# Mutating a minibinder against a Pseudomonas oryzihabitans transporter

Target, a transporter from Pseudomonas oryzihabitans (possibly a single domain): MFTAVRYSLAVLLLSQFCSGFAWADVKVEDAWVRAAVPGQVATGAFMVLTADQDSQLLQAHSGVAKDVQIHEMFMQGDVMRMQQVKAITLPARQPVSLDPHGYHIMLMGLNRTISAGDKVPITLVVKDSSGREQSVEVLAPVMPLDATGIRTSEHSQQEH

Starting binder: DEEEEKKARILFIIIQDLMMAEQALKNALEKGEITSPEEREAVKEFLEFLEELIKALNEFYREVLRRERQ

Modelled complex:
């Protein structure tokens, strides 16, 4: 009788422990940073984000910049405009592109030259639907100054 | 068409980089990262120049986009 109870408790503890390793993930694809000439104080980082759950990208950080902001580029008529946004909504399982013509990550106060061929570490802070915040680490290759996108998310992009 | 598209892409990148630089300098002033009164004044004067340059480049960009469409 007592042996059967101990067995049942051990099984319950194991199942709880295994369930604790299942995490909602944010997939990062096609990350890149635009090269910056010596003395340039800012550049952009771009990528495609797909979250498992409804989530928000709240912040980003990088050791190459004193400050990092999330911005949106848009056209007002035929005039380019840019504004800071507080968050980017990531609907569950829907790819969201951060590209030069829309949302992007702005790396400000660059503390080094950002040369094509370098890799820039970026930490993303994402909040899921349960209110849990997590860090997502990205290593973004630096692309030439004239880069606008390497592999953009088109309507035909799929994950398997 | 292709030549106008290339002009538009290049001009977009230039304007975007200038706007990012403008934002970065404004942010540095706001956060108190530039403390010397002489340097603060120089940055403010440069921001005025950047704003006028960005405005002029946006007007040129509008013309390039108009030609690209027709």
């Amino acid at each position: 009788m007592f042996t059967a109870v101990r067995y049942s408790l051990a099984v319950l503890l194991l199942s709880q422990f295994c369930s604790g390793f299942a995490w909602a993930d944010v997939k990062v694809e096609d990350a890149w940073v635009r090269a910056a000439v010596p003395g340039q104080v800012a550049t952009g980082a771009f990528m495609v984000l797909t979250a498992d759950q409804d989530s928000q990208l709240l912040q980003a950080h990088s050791g190459v910049a004193k400050d990092v902001q999330i911005h949106e580029m848009f056209m007002q008529g035929d005039v380019m405009r840019m504004q800071q946004v507080k968050a980017i909504t990531l609907p569950a399982r829907q790819p969201v592109s951060l590209d030069p013509h829309g949302y992007h990550i702005m790396l400000m106060g660059l503390n080094r030259t950002i040369s094509a061929g370098d890799k820039v570490p970026i930490t993303l802070v994402v909040k899921d639907s349960s209110g849990r915040e997590q860090s997502v680490e990205v290593l973004a290759p630096v692309m030439p100054l004239d880069a606008t996108g390497i592999r953009t998310s088109e309507h035909s992009q799929q994950e398997h | 068409d292709e030549e106008e598209e290339k002009k538009a892409r290049i001009l977009f990148i230039i304007i975007q980089d200038l706007m990012m630089a403008e934002q970065a300098l404004k942010n540095a002033l706001e956060k108190g990262e530039i403390t010397s009164p002489e340097e603060r004044e120089a940055v403010k004067e440069f921001l005025e120049f950047l704003e006028e340059l960005i405005k002029a480049l946006n007007e040129f960009y509008r013309e390039v986009l108009r030609r690209e469409r027709q």

All structures and binding effects described here were computed by a model, not measured experimentally.

## Y61R

The Y61R variant was predicted to leave the binder about as able to bind the target. In the binder's second helix, tyrosine had rested against target M75 and M80, whereas arginine only grazed them. Binder N27 also gained a hydrogen bond to target Q69. The starting design remained the running best.

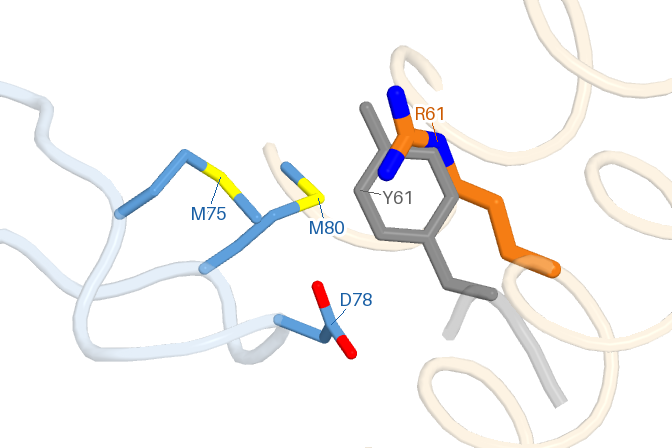
Y61R near target M75, D78 and M80, with the old side chain gray, the new one orange and target residues blue. Throughout, dashed lines are the polar contacts of just the one model drawn; a bond that most other predictions lack is treated as absent in the text.

## Q16E + R62F

Against the running best, Q16E + R62F was computed to be far weaker. The model could not place this variant reliably. In the first helix, Q16 had hydrogen-bonded to target R34 and the P100 backbone, while R62 had touched target D78. Glutamate cannot donate a hydrogen bond to a backbone carbonyl, and phenylalanine cannot complement an aspartate's charge, so either mutation could have contributed.

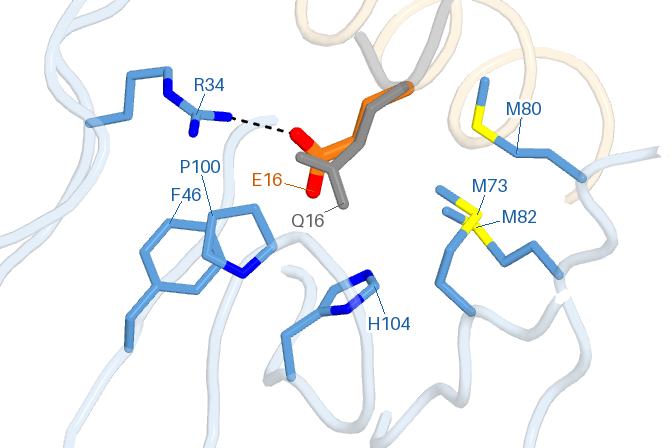
Q16E with target R34, M73, P100 and nearby residues.

## N58Q

Per the model, binding after N58Q moved upward, and this variant became the running best. Both amides at this second-helix position hydrogen-bonded to the backbone of target M80, but glutamine traded contact with target V79 for packing against M80 itself. Its extra methylene probably allowed a better fit to that strand.

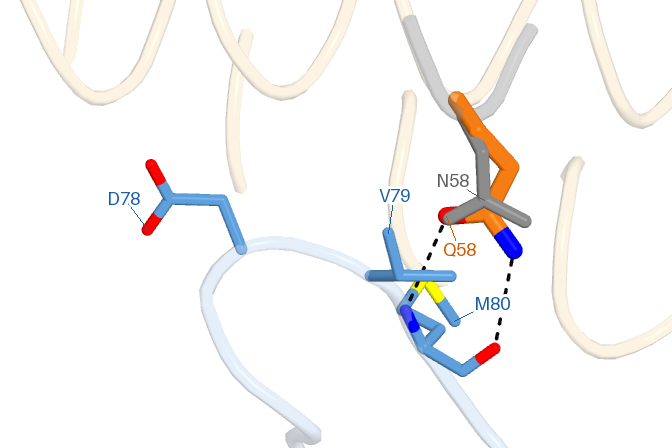
N58Q with target D78, V79 and M80.

## K31L + L65Q

K31L + L65Q was expected to leave the binder less able to bind. K31, in the first helix, had formed a salt bridge with target D67, which uncharged leucine merely brushed. Position 65, in the second helix, lost a marginal contact with target M75. The broken salt bridge seemed the likelier cause, although neither mutation was tested alone.

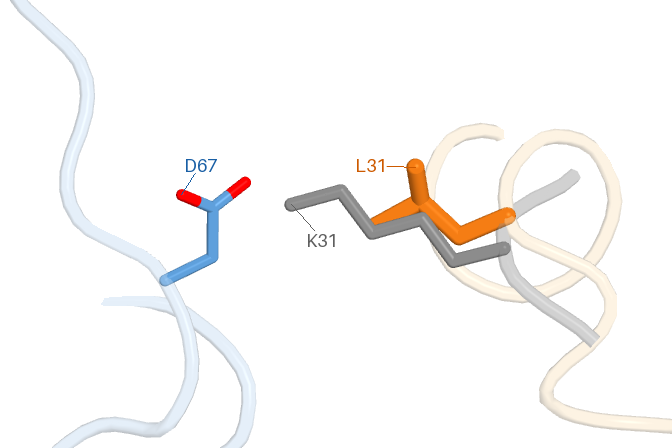
K31L beside target D67.

## F12H

Compared with the running best, F12H was modelled as weaker. In the first helix, phenylalanine had nestled among target M73, M80, P100 and H101. Histidine added hydrogen bonds to H101 and the P100 backbone but lost M73. This largely greasy patch apparently valued a nonpolar ring above additional polar bonds.

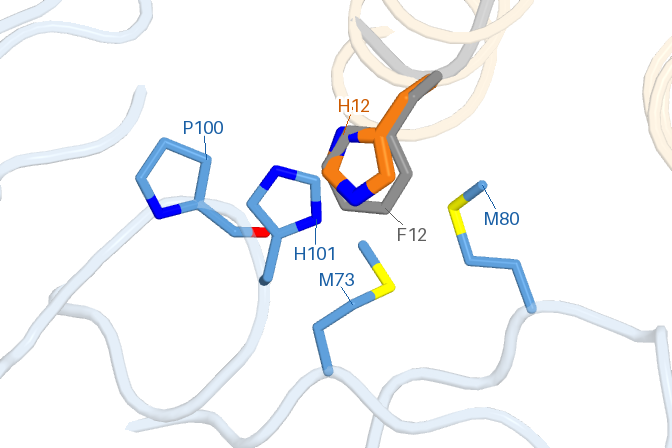
F12H among target M73, M80, P100 and H101.

## F12E + R69H

Predicted binding after F12E + R69H moved sharply downward. Glutamate held only target H101, giving up M73, M80 and P100, while position 69 in the second helix lost its salt bridge to target D78. A charge probably suited the methionine patch poorly, but the two losses could not be separated.

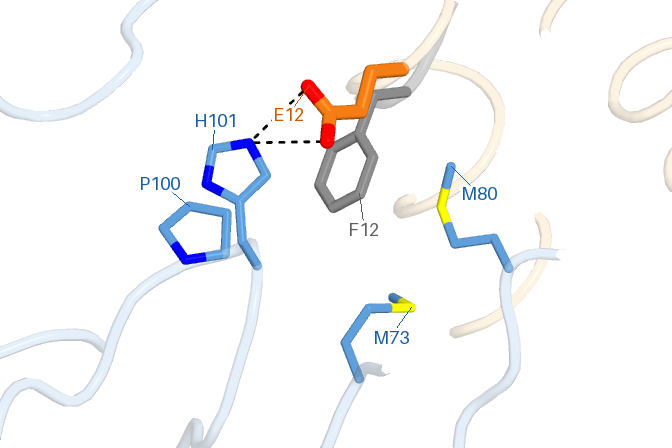
F12E with target M73, M80, P100 and H101.

## E33M + R62H

The E33M + R62H variant was predicted to bind less well. Binder loop position 33 only skimmed target K66 with either side chain. H62 still touched target D78 and hydrogen-bonded to its backbone. The contacts did not explain the decline, though both mutations removed a charge near an opposite one on the target.

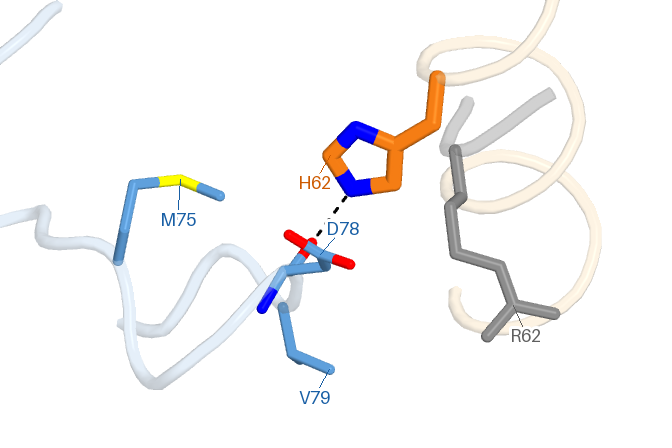
R62H with target M75, D78 and V79.

## Y61R

On the N58Q background, Y61R was computed to be roughly equivalent to the running best. Arginine preserved the contact with target M80 and hydrogen-bonded to the D78 backbone, while binder I13 lost touch with target R34. The mutation was not kept.

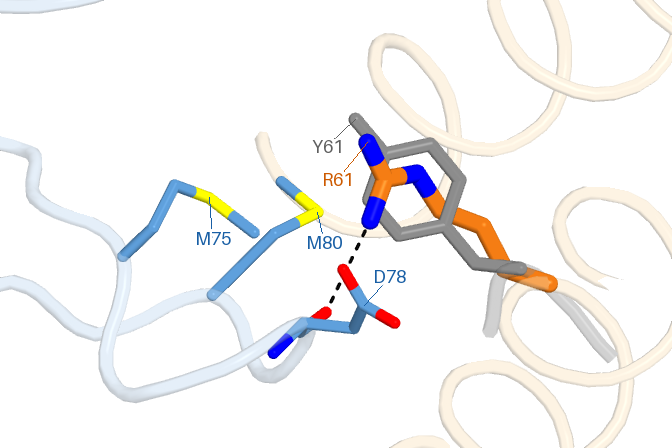
Y61R with target M75, D78 and M80.

## D17E + K31E

In the model, binding after D17E + K31E fell. Two first-helix salt bridges disappeared: D17 to target R34, and K31 to target D67. E17 kept its charge yet hardly reached R34, suggesting that side-chain length mattered, while E31 brought a like charge toward D67. Either could have been costly.

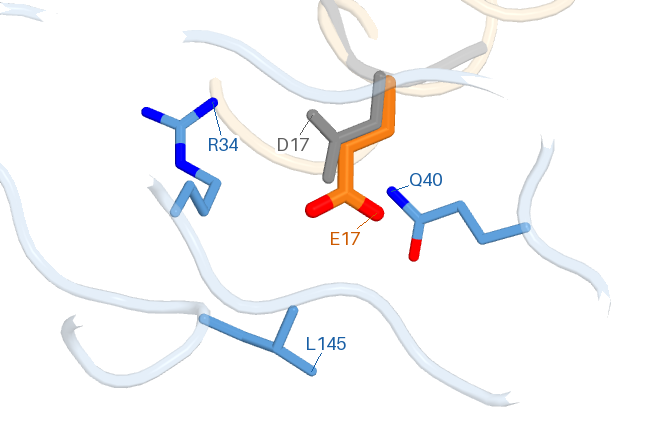
D17E near target R34, Q40 and L145.

## M20E + E33L

M20E + E33L was expected to leave the binder much less able to bind, and no trustworthy complex emerged. M20, in the first helix, had lain across target strand residues T43, G44, M82, H104 and M106. Burying a carboxylate there was a plausible cause, though the change at peripheral position 33 may have contributed.

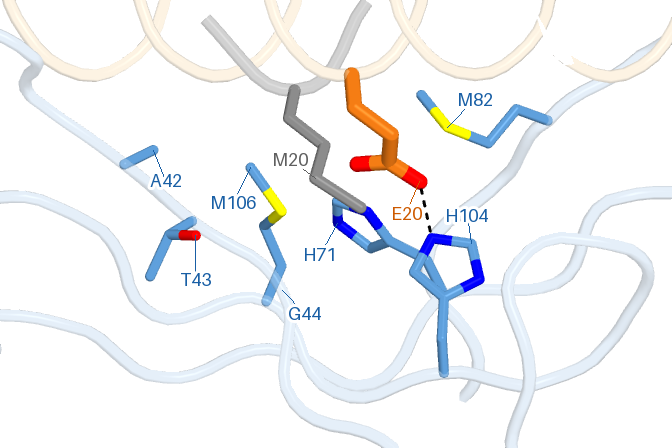
M20E with target T43, G44, M82, M106 and neighbors.

## M20F + K31Y

Relative to the running best, M20F + K31Y was predicted to be weaker. Phenylalanine retained methionine's partners, but tyrosine lost the salt bridge to target D67. A new bridge from binder E33 to target K66 evidently did not compensate. Every replacement of K31 had now accompanied a decline, though always alongside another mutation.

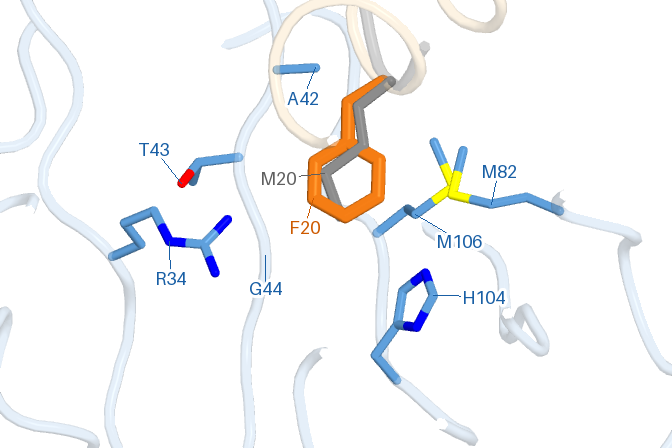
M20F with target T43, G44, M82, H104, M106 and neighbors.

## L25G

Modelled binding after L25G moved neither up nor down appreciably. Glycine gave up the first helix's leucine contact with target loop residue V41, while binder K31 gained packing against target D67. The leucine seemed dispensable, but stayed in the running best.

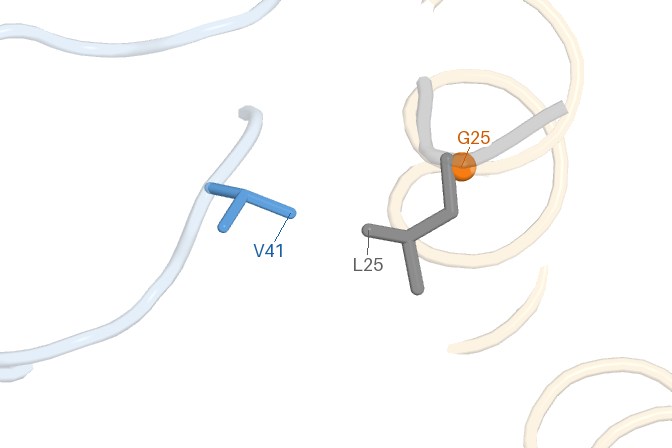
L25G beside target V41.

## R9E + Q23I

The R9E + Q23I variant was predicted to bind better and became the running best. Both sites lay in the first helix. R9 had lacked a stable partner, whereas glutamate reached target I150. Isoleucine kept glutamine's contacts with target H71 and M106 and added M82. A hydrophobic side chain plausibly suited those methionines, but the gain belonged to the pair.

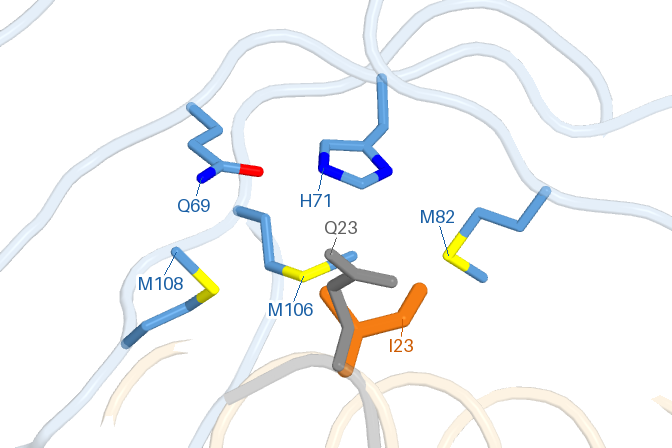
Q23I with target H71, M82, M106 and neighbors.

## I13T + A21Q

I13T + A21Q was computed to be stronger than the running best and replaced it. In the first helix, threonine touched target R34 as isoleucine had. A21 had scarcely reached the target, but glutamine lay against Q40 and hydrogen-bonded to the backbone of V41 and A42. Those bonds offered the clearest explanation, although A21Q was never isolated.

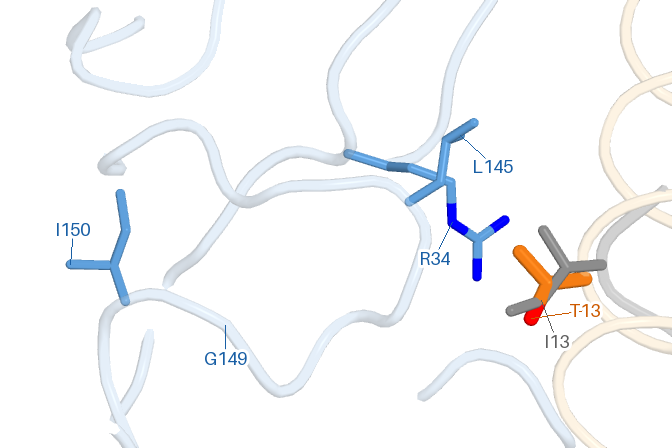
I13T with target R34, L145, G149 and I150.

## Y61R

Per the model, binding after Y61R on this updated background stayed about level. Arginine's aliphatic stem could apparently stand in for the ring against target M80. Binder E9, T13 and M19 lost contact with target H101, R34 and M73, respectively. Tyrosine was retained.

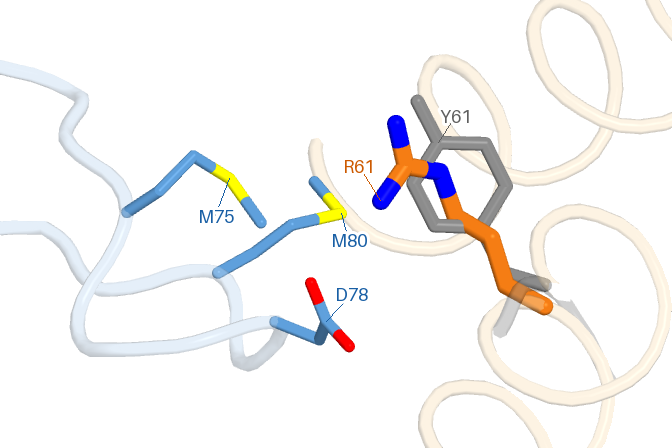
Y61R alongside target M75, D78 and M80.

## M20W + L25Y

M20W + L25Y was expected to leave the binder about as able to bind. Tryptophan kept methionine's partners, extended to target R34 and F46, and hydrogen-bonded to H104. Tyrosine, like leucine, met target V41. The site at position 20 seemed to accommodate a large ring, but the broader contact brought no net gain, and neither mutation was kept.

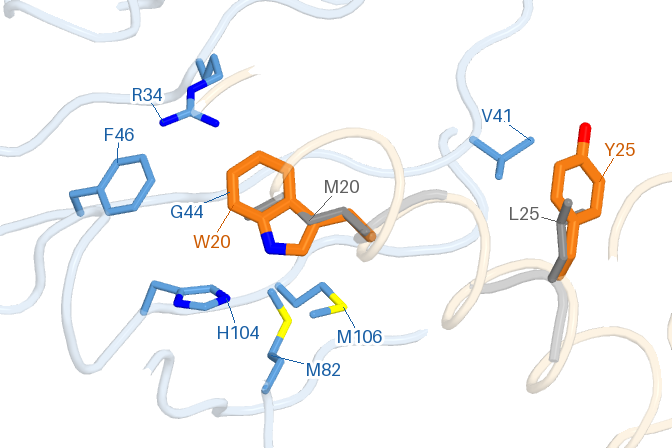
M20W + L25Y with target R34, V41, F46, H104 and neighbors.

## T13E + M20G

Against the running best, T13E + M20G was modelled as weaker. Glutamate gained a salt bridge to target R34 and a hydrogen bond to T148. Glycine, however, left target M82 and M106 largely uncovered, and binder Q21 and I23 also lost contacts. The missing hydrophobic bulk, perhaps with a less stable helix, probably outweighed the new bonds.

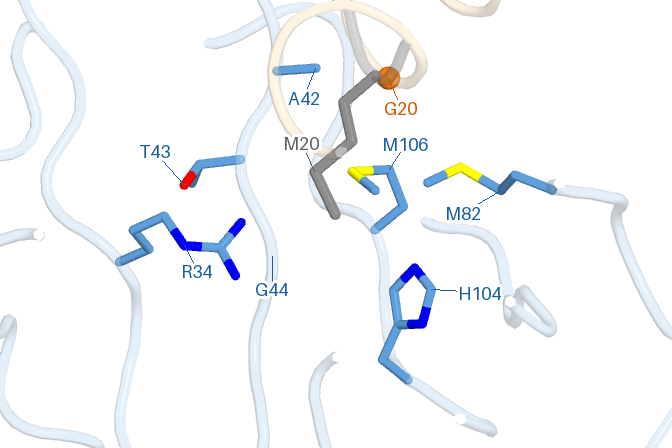
M20G with target T43, G44, M82, M106 and neighbors.

## F12N

Predicted binding after F12N dropped steeply. Asparagine touched target M80 and hydrogen-bonded to H101 but abandoned M73 and P100, and binder M19 also lost M73. Being smaller than histidine, it likely filled this patch even less well, consistent with a preference for a large nonpolar side chain.

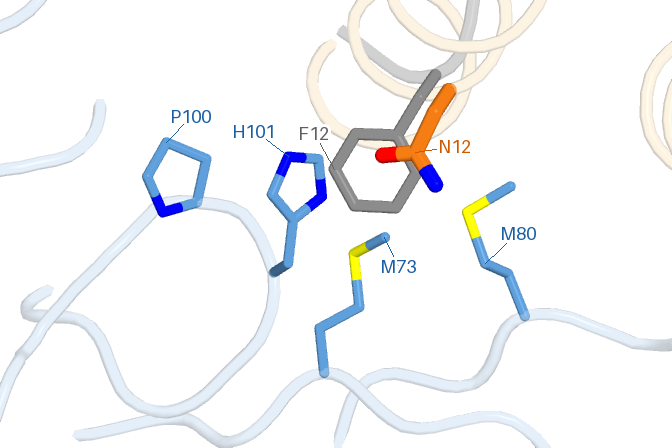
F12N among target M73, M80, P100 and H101.

## Y61R + R62T

The Y61R + R62T variant was predicted to bind about as well as the running best and was not adopted. Threonine still touched target D78 but lost the salt bridge R62 had made on this background. R61 kept target M80 and hydrogen-bonded to the D78 backbone, possibly offsetting that loss.

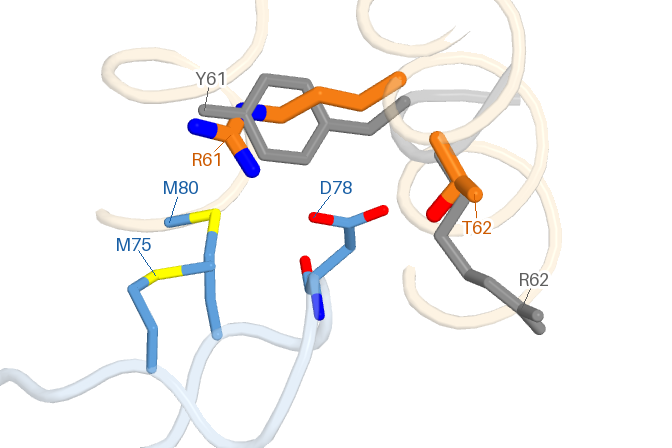
Y61R + R62T with target M75, D78 and M80.

## The final design

The overall best carried R9E + I13T + A21Q + Q23I + N58Q. It was predicted to bind far better than the starting design, with a confidently modelled interface.

Final binder: DEEEEKKAEILFTIIQDLMMQEIALKNALEKGEITSPEEREAVKEFLEFLEELIKALQEFYREVLRRERQ

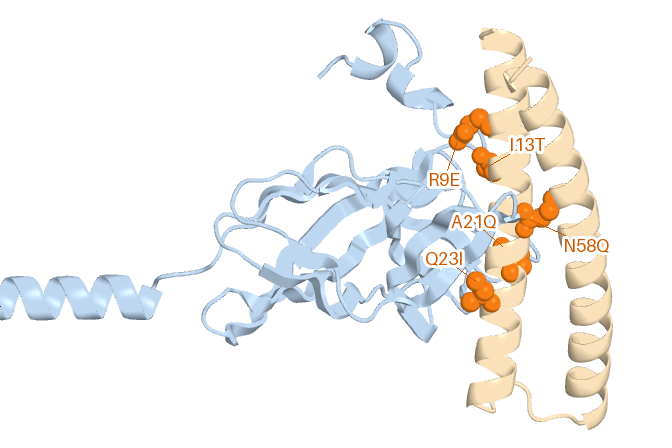
The final complex, with the target pale blue, the binder pale orange and the side chains that differ from the start as orange spheres.

## What this target wants from a binder

The predictions favored hydrophobic cover for the target's methionine-rich strands, supplied mainly by the binder's first helix. Position 12 had the clearest requirement: a large nonpolar side chain against target M73, M80 and P100. Position 20 appeared to need hydrophobic bulk over target G44, M82 and M106, with methionine sufficient and tryptophan tolerated. Binder I15, M19 and I23 extended this cover.

Around that core, the favored designs used amides to reach the target's backbone: binder Q16 to P100, Q21 to V41 and A42, and Q58 to M80. Of these, only Q58 was tested alone. They also kept binder K31 paired with target D67, and positive charge near target D78. Binder positions 25 and 61 were tolerant of the replacements tried.

The predictions argued against polar residues at binder position 12 and, less directly because the mutations came in pairs, against glutamate at 16 or 20, glycine at 20, and loss of the lysine at 31. Extra hydrogen bonds did not make up for lost hydrophobic packing in the modelled core.